# Shaping a minibinder against an archaeal chemotaxis protein

The starting design is a helical minibinder of 64 residues, aimed at a methyl-accepting chemotaxis protein from a Euryarchaeota archaeon.

Target sequence: MSSEQGAKVEPDQHLLTEEEREKILDRTHSLFVWAGHFVPEKEILDGIEVDLRNLVYILRTKKGITEEDREMAHALIRKLGERKRELEARLAHDQITLKLANDLFDEIGGIVKAINALHDVEFSDQLEVDKQAIMNRVKDERRWLHYLEKIKMATKL

Starting design: SESIKEEYARAYIRFMKLAVGAKAGDEEAKREIKALPKEEVNKIKTFAALRGQPLDKEDLKLLQ

The two are predicted to dock like this:
Amino acid sequence: MSSEQGAKVEPDQHLLTEEEREKILDRTHSLFVWAGHFVPEKEILDGIEVDLRNLVYILRTKKGITEEDREMAHALIRKLGERKRELEARLAHDQITLKLANDLFDEIGGIVKAINALHDVEFSDQLEVDKQAIMNRVKDERRWLHYLEKIKMATKL
Amino acid sequence: SESIKEEYARAYIRFMKLAVGAKAGDEEAKREIKALPKEEVNKIKTFAALRGQPLDKEDLKLLQ
């Protein structure tokens, strides 16, 4: 909202001034920047567009979080952090329009929201090691386990 | 109590098997890939992104 109160009514033609840049960057460092944002429906992770909101939702709401679910949450947090740093670098250094700067700020805020939501998954005391269920399924699917071991190096997170 | 990781990995592995067949000219494998629901395609893409080796151009083309 404050960016729309700038001096110009055409933010897609207004190049970001250094004063505006500094203000927007200061806002990205606020402890509460994520409070005003939603987890984005989609996000680009490692060049691939993924359905981020749904994945965050199912990780946060799953009953009986396993260690493998925490691994997935950790991997997701790492990829989101990489994306956030890419966008921050553009906001900090690129010659961009005010419109693009605001869009980057909004995307960064959504990513921060997602990371914070996943942080609860990572530190949940609800970790359950369902070793018995895994062992029973592996016994019934021994051929499948052998195939997974063959692929394991290619799917390691 | 299947993990979300296992669910996504299964979708990815199924696709990789079909992709081998499709690249070798198996028309049934091509049809199966085209029939994947959007949700399954998203799981495949998500798992590939998280493992740090994204799908190559041929794989992405098959999933279009």
């Amino acid at each position: 909202m404050s960016s729309e109160q700038g001096a110009k009514v055409e933010p897609d033609q207004h190049l970001l001034t250094e004063e505006e840049r500094e203000k927007i960057l200061d806002r990205t460092h606020s402890l509460f920047v994520w409070a005003g944002h939603f987890v984005p429906e989609k996000e680009i992770l490692d060049g691939i567009e993924v359905d981020l909101r749904n994945l965050v939702y199912i990780l946060r709401t799953k009953k009986g979080i396993t260690e493998e679910d925490r691994e997935m949450a950790h991997a997701l947090i790492r990829k989101l952090g990489e994306r956030k740093r890419e966008l921050e670098a553009r906001l900090a250094h690129d010659q961009i329009t005010l419109k693009l700067a605001n869009d980057l700020f909004d995307e960064i805020g959504g990513i921060v929201k997602a990371i914070n939501a996943l942080h609860d998954v990572e530190f949940s005391d609800q970790l359950e090691v369902d070793k018995q269920a895994i062992m029973n399924r592996v016994k019934d699917e021994r051929r499948w386990l052998h195939y997974l071991e063959k692929i394991k190096m290619a799917t390691k997170l | 109590s299947e993990s979300i990781k296992e669910e996504y990995a299964r979708a990815y592995i199924r696709f990789m098997k079909l992709a081998v067949g499709a690249k070798a000219g198996d028309e049934e494998a091509k049809r199966e890939i085209k029939a994947l629901p959007k949700e399954e395609v998203n799981k495949i893409k998500t798992f590939a992104a998280l493992r740090g080796q994204p799908l190559d151009k041929e794989d992405l083309k098959l999933l279009q």

The binder sits on the target mainly through its first and third helices. In the first, I4 nestles among target I58, L59, K62, D69 and M72, with Y8 against target L55 and M72. In the third, A49 meets target L45 and I48, while L50 rests on target M72, L76 and K79.

All structures and binding effects here are computed, not measured. Each candidate is built from and compared with the current lead, initially the starting design.

## 1. Positions 53 and 55

Changing Q to M at position 53 and L to A at position 55 is predicted to improve binding greatly. In this binder loop, Q53 has no stable contact and M53 only grazes target D46, while A55 gives up a faint contact with target I48. Nearby, binder K57 gains a hydrogen bond to the backbone of target D46. These modest changes hardly explain the gain, and neither substitution can be credited alone. Both enter the current lead.

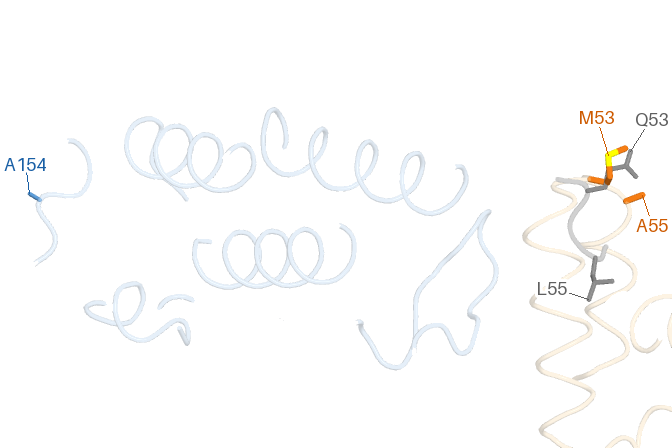
Q to M at 53 and L to A at 55 near target A154, with old side chains gray, new ones orange and target residues blue. The close-ups each come from a single predicted structure, whose polar contacts are dashed; some don't hold up in repeat predictions, and the text doesn't count them.

## 2. Positions 39 and 60

With E to K at position 39 and L to D at position 60, predicted affinity is much lower. The candidate cannot be placed reliably on the target. In the lead, binder E39 makes no lasting contact, but L60, in the fourth helix, leans on target I48. Putting a charge against that hydrophobic side chain is a plausible cause. The lead stands.

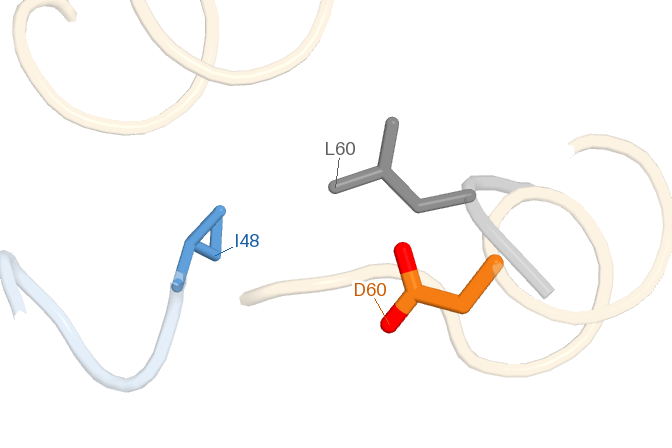
L to D at 60 beside target I48, overlaid on the earlier design's pose.

## 3. Position 51

R to Y at position 51 is expected to enhance affinity substantially. In the current lead, this third-helix arginine has no steady partner. The tyrosine lies against target E71 and A75 and hydrogen-bonds to E71, and the binder shifts its pose. A rigid ring with a polar tip probably suits this partly nonpolar patch better than a flexible, charged chain. Y51 is carried forward.

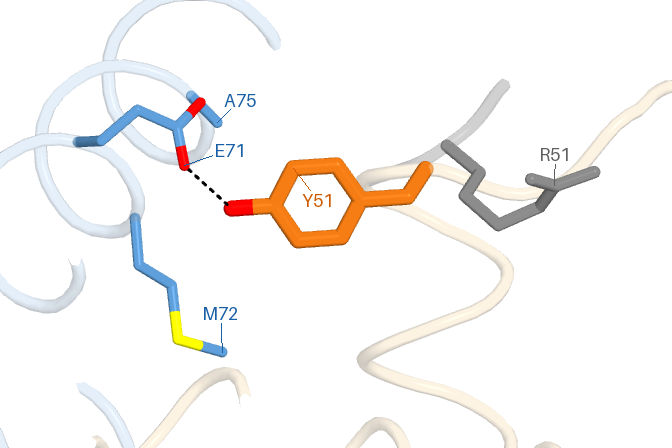
R to Y at 51 with target E71, M72 and A75.

## 4. Positions 5 and 39

K to P at position 5, together with E to S at position 39, is predicted to impair binding. Binder K5, early in the first helix, forms a salt bridge with target E71. Proline trades this for contact with target E68 and M72, the pose moves, and binder Y51 no longer rests against E71. Position 39 stays off the interface, so the proline is the likelier cause. Neither is kept.

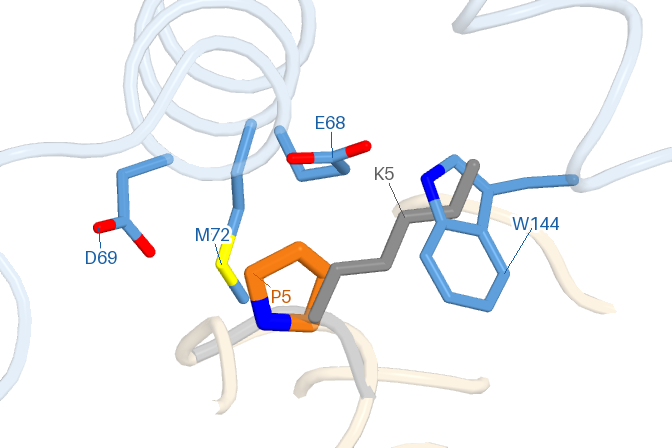
K to P at 5 with target E68, D69, M72 and W144, the old binder overlaid on the new pose.

## 5. Position 50

The candidate with L to A at position 50 is expected to be a far weaker binder. Leucine reaches from the third helix to target M72, L76 and K79, whereas alanine only brushes the latter two. A methyl group apparently leaves this largely hydrophobic site underfilled. L50 stays.

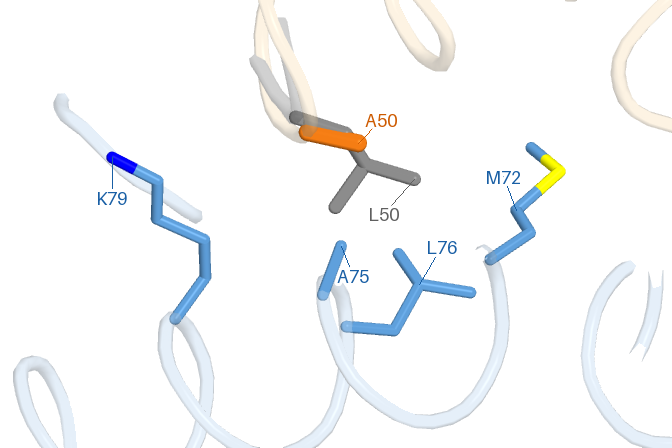
L to A at 50 with target M72, A75, L76 and K79.

## 6. Position 5

On its own, K to P at position 5 is predicted to be damaging. Proline again touches target E68 and M72 at the cost of the salt bridge to target E71, and binder Y51 also loses its hydrogen bond to E71. In this lead, the new packing seems not to repay those losses, and K5 remains.

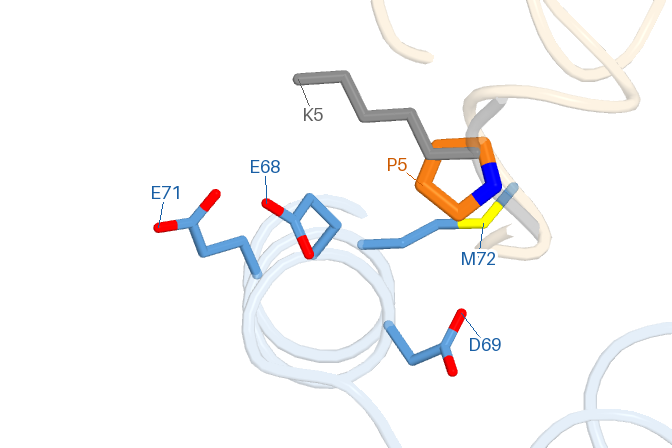
K to P at 5 with target E68, D69, E71 and M72.

## 7. Position 49

A to R at position 49 is expected to reduce affinity sharply. Binder A49 fits against L45 and I48 in the target's strands, and with arginine no dependable binding arrangement emerges. The long, charged side chain probably cannot be accommodated there. The lead is unchanged.

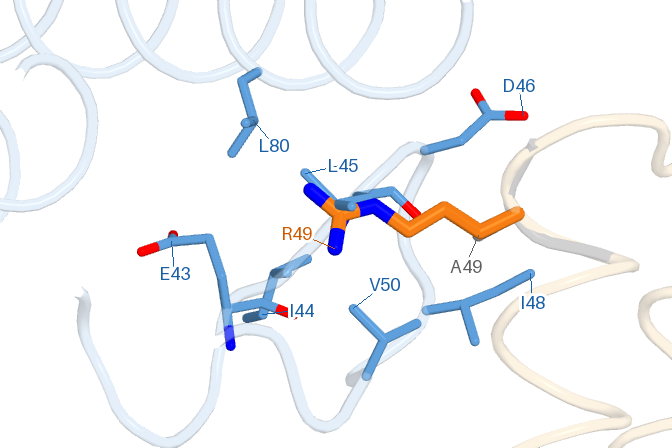
A to R at 49 among target L45, D46, I48 and V50, overlaid on the earlier design's pose.

## 8. Positions 5, 13, 20 and 55

This candidate combines K to P at position 5, I to E at position 13, V to K at position 20 and A to L at position 55. Its predicted affinity is higher.

The pose shifts, and the binder's first helix engages a helix near the target's C terminus. P5 gives up the lysine's salt bridge but touches target W144 as well as E68, D69 and M72. Where I13 had no partner, E13 hydrogen-bonds to target Y147 and lies against it and I151. Binder E6 gains a salt bridge to target R143, and binder A9 meets Y147. K20, like the valine before it, makes no contact, while the restored binder L55 touches target I48.

Proline alone was unfavorable, so its effect may depend on its companions, though no single substitution can claim the gain. All four join the current lead.

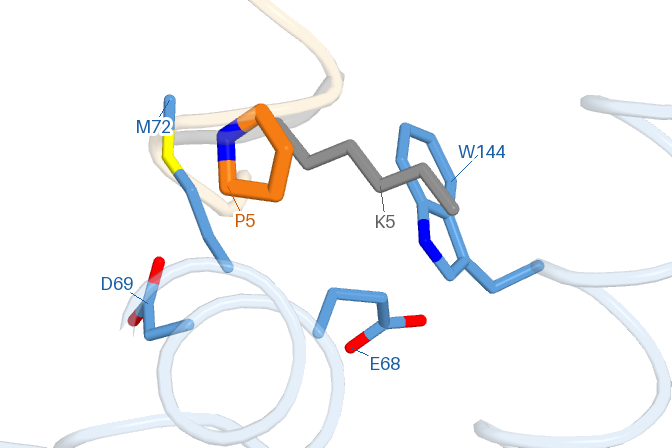
K to P at 5 with target E68, D69, M72 and W144, the old binder overlaid on the new pose.

## 9. Positions 6, 8, 45 and 47

Making E to Q at position 6, Y to N at position 8, K to R at position 45 and F to W at position 47 is predicted to impair binding. Q6 loses the salt bridge to target R143. N8 leaves target L55 and scarcely reaches M72. W47 holds none of the phenylalanine's contacts with target W144, L148 and I151, while R45 keeps the lysine's contact with target I48. Any of these losses could contribute, and the set is dropped.

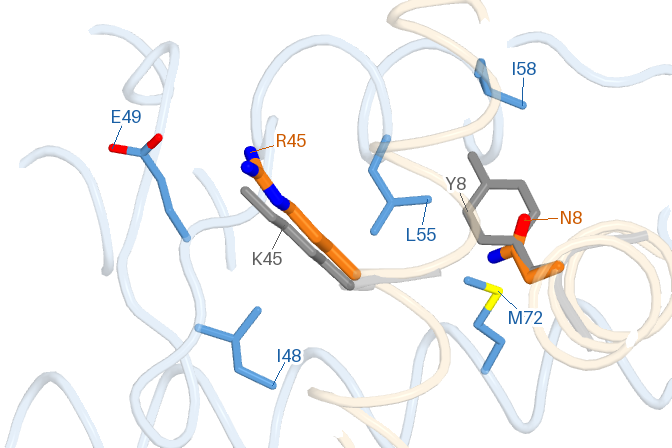
K to R at 45 and Y to N at 8 with target I48, E49, L55, I58 and M72.

## 10. Positions 4 and 49

Predicted affinity is much lower with I to T at position 4 and A to L at position 49. The smaller, polar T4 retains only a faint touch on target I58 and loses the backbone hydrogen bond to target D69. L49 extends to target D46 and K79, the pose shifts, and binder E2 and S3 lose their contacts. Emptying the first site, crowding the second, or both may be responsible. The lead stands.

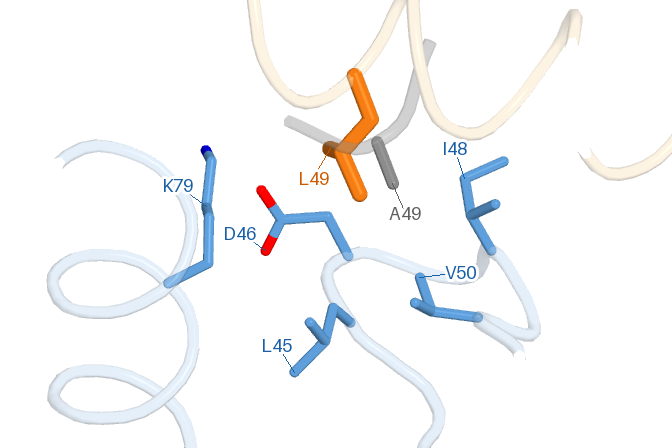
A to L at 49 with target L45, D46, I48, V50 and K79.

## 11. Positions 5 and 47

P to W at position 5 with F to I at position 47 is expected to give a weaker binder. The bulky W5 meets target Y147 instead of the proline's partners, and binder E6 loses its salt bridge. I47 fails to maintain contact with target W144, L148 and I151, perhaps because it lacks the ring's reach. Neither substitution is adopted.

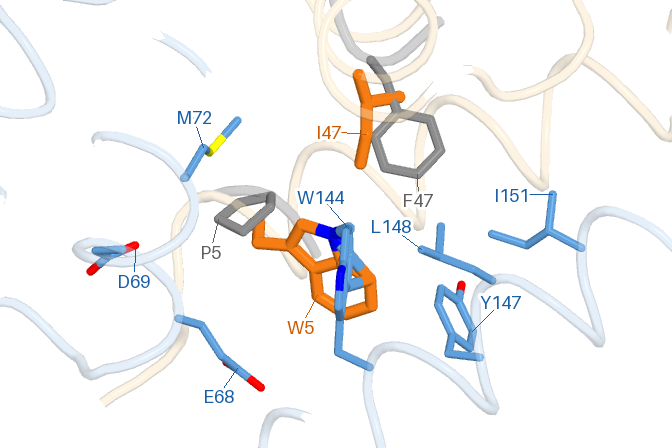
P to W at 5 and F to I at 47 with target M72, W144, Y147, L148 and I151.

## 12. Position 45

K to R at position 45 is predicted to be tolerated, with essentially no change in affinity. Both long, positive side chains lie along target I48, which suggests this substitution was not the problem in candidate 9. The lead keeps K45.

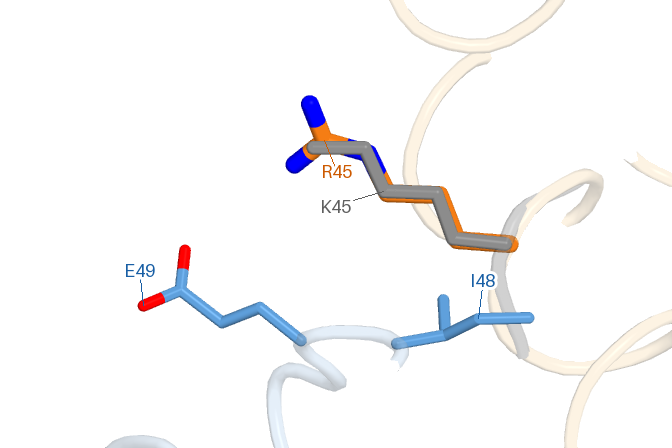
K to R at 45 beside target I48 and E49.

## 13. Position 8

Y to L at position 8 is expected to reduce affinity. Leucine still touches target M72 but misses target L55, and binder Y51 loses its contacts with target M72 and W144. Asparagine also fell short of L55, so the ring's reach seems to matter beyond simple hydrophobicity. Y8 is retained.

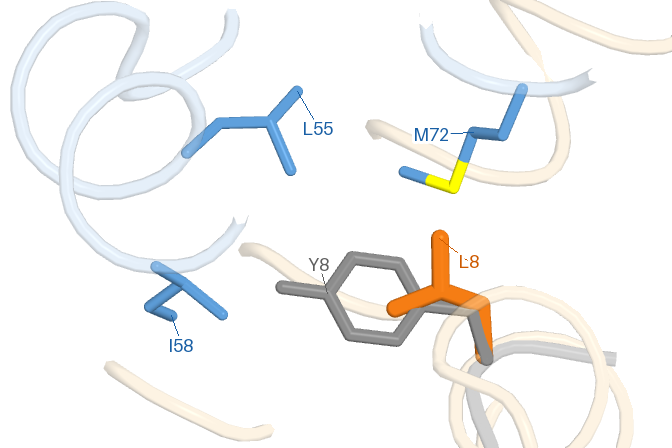
Y to L at 8 with target L55, I58 and M72.

## 14. Positions 9 and 47

Pairing A to V at position 9 with F to M at position 47 is predicted to be severely damaging. V9 loses the alanine's contact with target Y147, M47 finds no stable hold on target W144, L148 or I151, and the pose moves. Valine's branching may crowd a close fit, and methionine may not replace a flat ring, but their effects cannot be separated. The lead is unchanged.

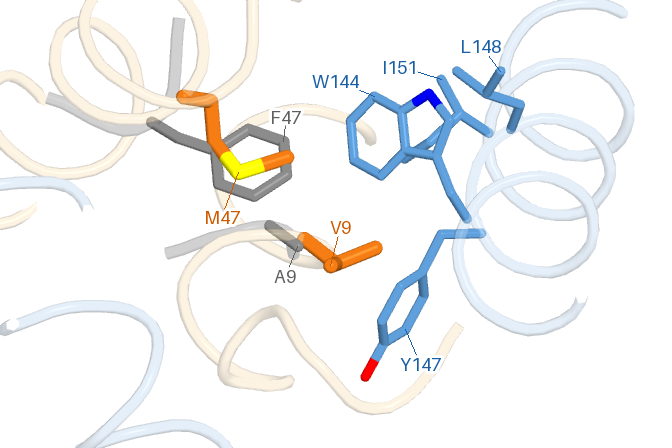
F to M at 47 and A to V at 9 with target W144, Y147, L148 and I151.

## 15. Position 4

With I to L at position 4, predicted affinity is about the same. Leucine preserves the contacts with target I58, L59, K62 and D69, including the backbone hydrogen bond, but not with M72. Binder E6 loses both its salt bridge and its unfavorable closeness to target E68, changes that may offset each other. I4 stays.

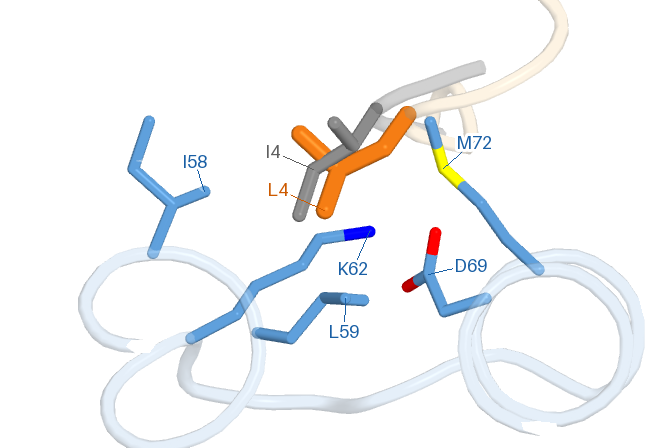
I to L at 4 with target I58, L59, K62, D69 and M72.

## 16. Position 49

A to R at position 49, now in the newer lead, is predicted to impair binding greatly. Arginine hydrogen-bonds to the backbone of target D46 and still touches I48, but leaves target L45. The new bond apparently cannot make up for losing a snug nonpolar fit, and A49 remains.

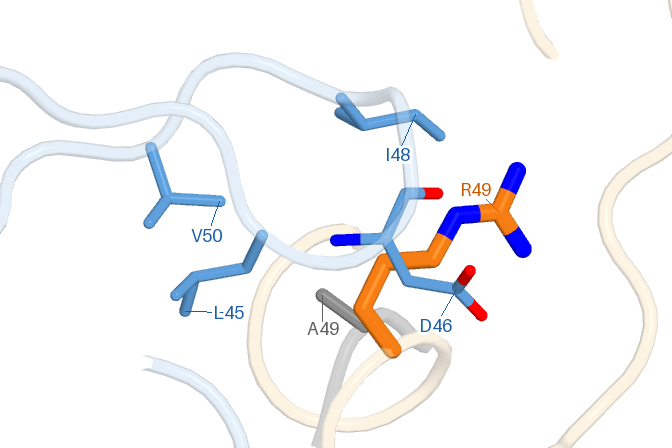
A to R at 49 with target L45, D46, I48 and V50.

## 17. Position 49

A to V at position 49 is expected to leave affinity roughly unchanged. Valine keeps the contacts with target L45 and I48 and adds K79. The site seems to accept slightly more nonpolar bulk without rewarding it, so the lead keeps alanine.

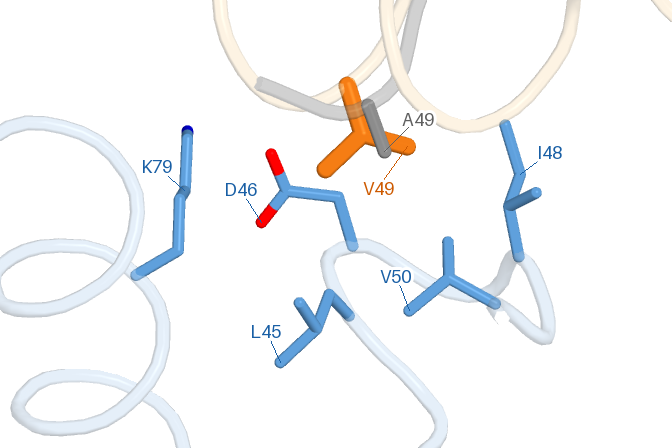
A to V at 49 with target L45, D46, I48, V50 and K79.

## The resulting design

Candidate 8 is the best overall, with a confidently modelled interface and far higher predicted affinity than the start. It carries P5, E13, K20, Y51 and M53. In its pose, Y51 contacts target M72, W144 and L148, and M53 contacts target L148, I151 and K152.

Final design: SESIPEEYARAYERFMKLAKGAKAGDEEAKREIKALPKEEVNKIKTFAALYGMPLDKEDLKLLQ

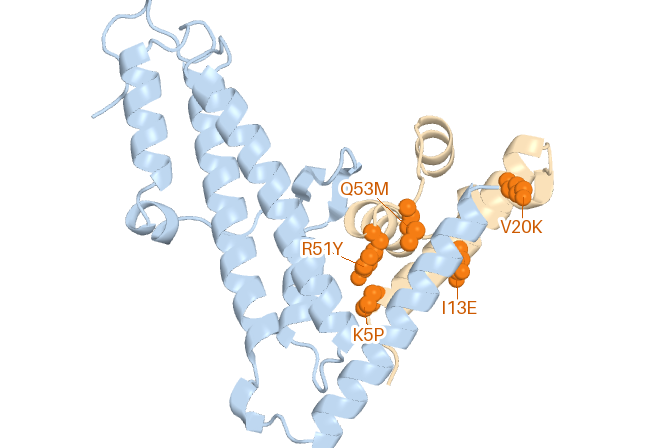
The final complex, with the target pale blue, the binder pale orange and side chains that differ from the start as orange spheres.

## What this target wants

The predictions favor a well-fitted hydrophobic interface around target M72, flanked by target I48 on one side and W144, Y147, L148 and I151 on the other. On the binder, they favor isoleucine or leucine at 4, leucine at 50, tyrosine at 8 and 51, and a small nonpolar residue at 49. Lysine and arginine serve equally at 45. Phenylalanine at 47 looks worth keeping, although its replacements were only tried alongside other substitutions. P5 and E13 are supported as part of a combination, with E13 and E6 supplying polar links to target Y147 and R143.

The predictions argue against arginine at 49, shrinking the side chains at 8 or 50, and adding proline at 5 by itself. With less certainty, they also discourage threonine at 4, leucine at 49, tryptophan at 5, valine at 9 and aspartate at 60.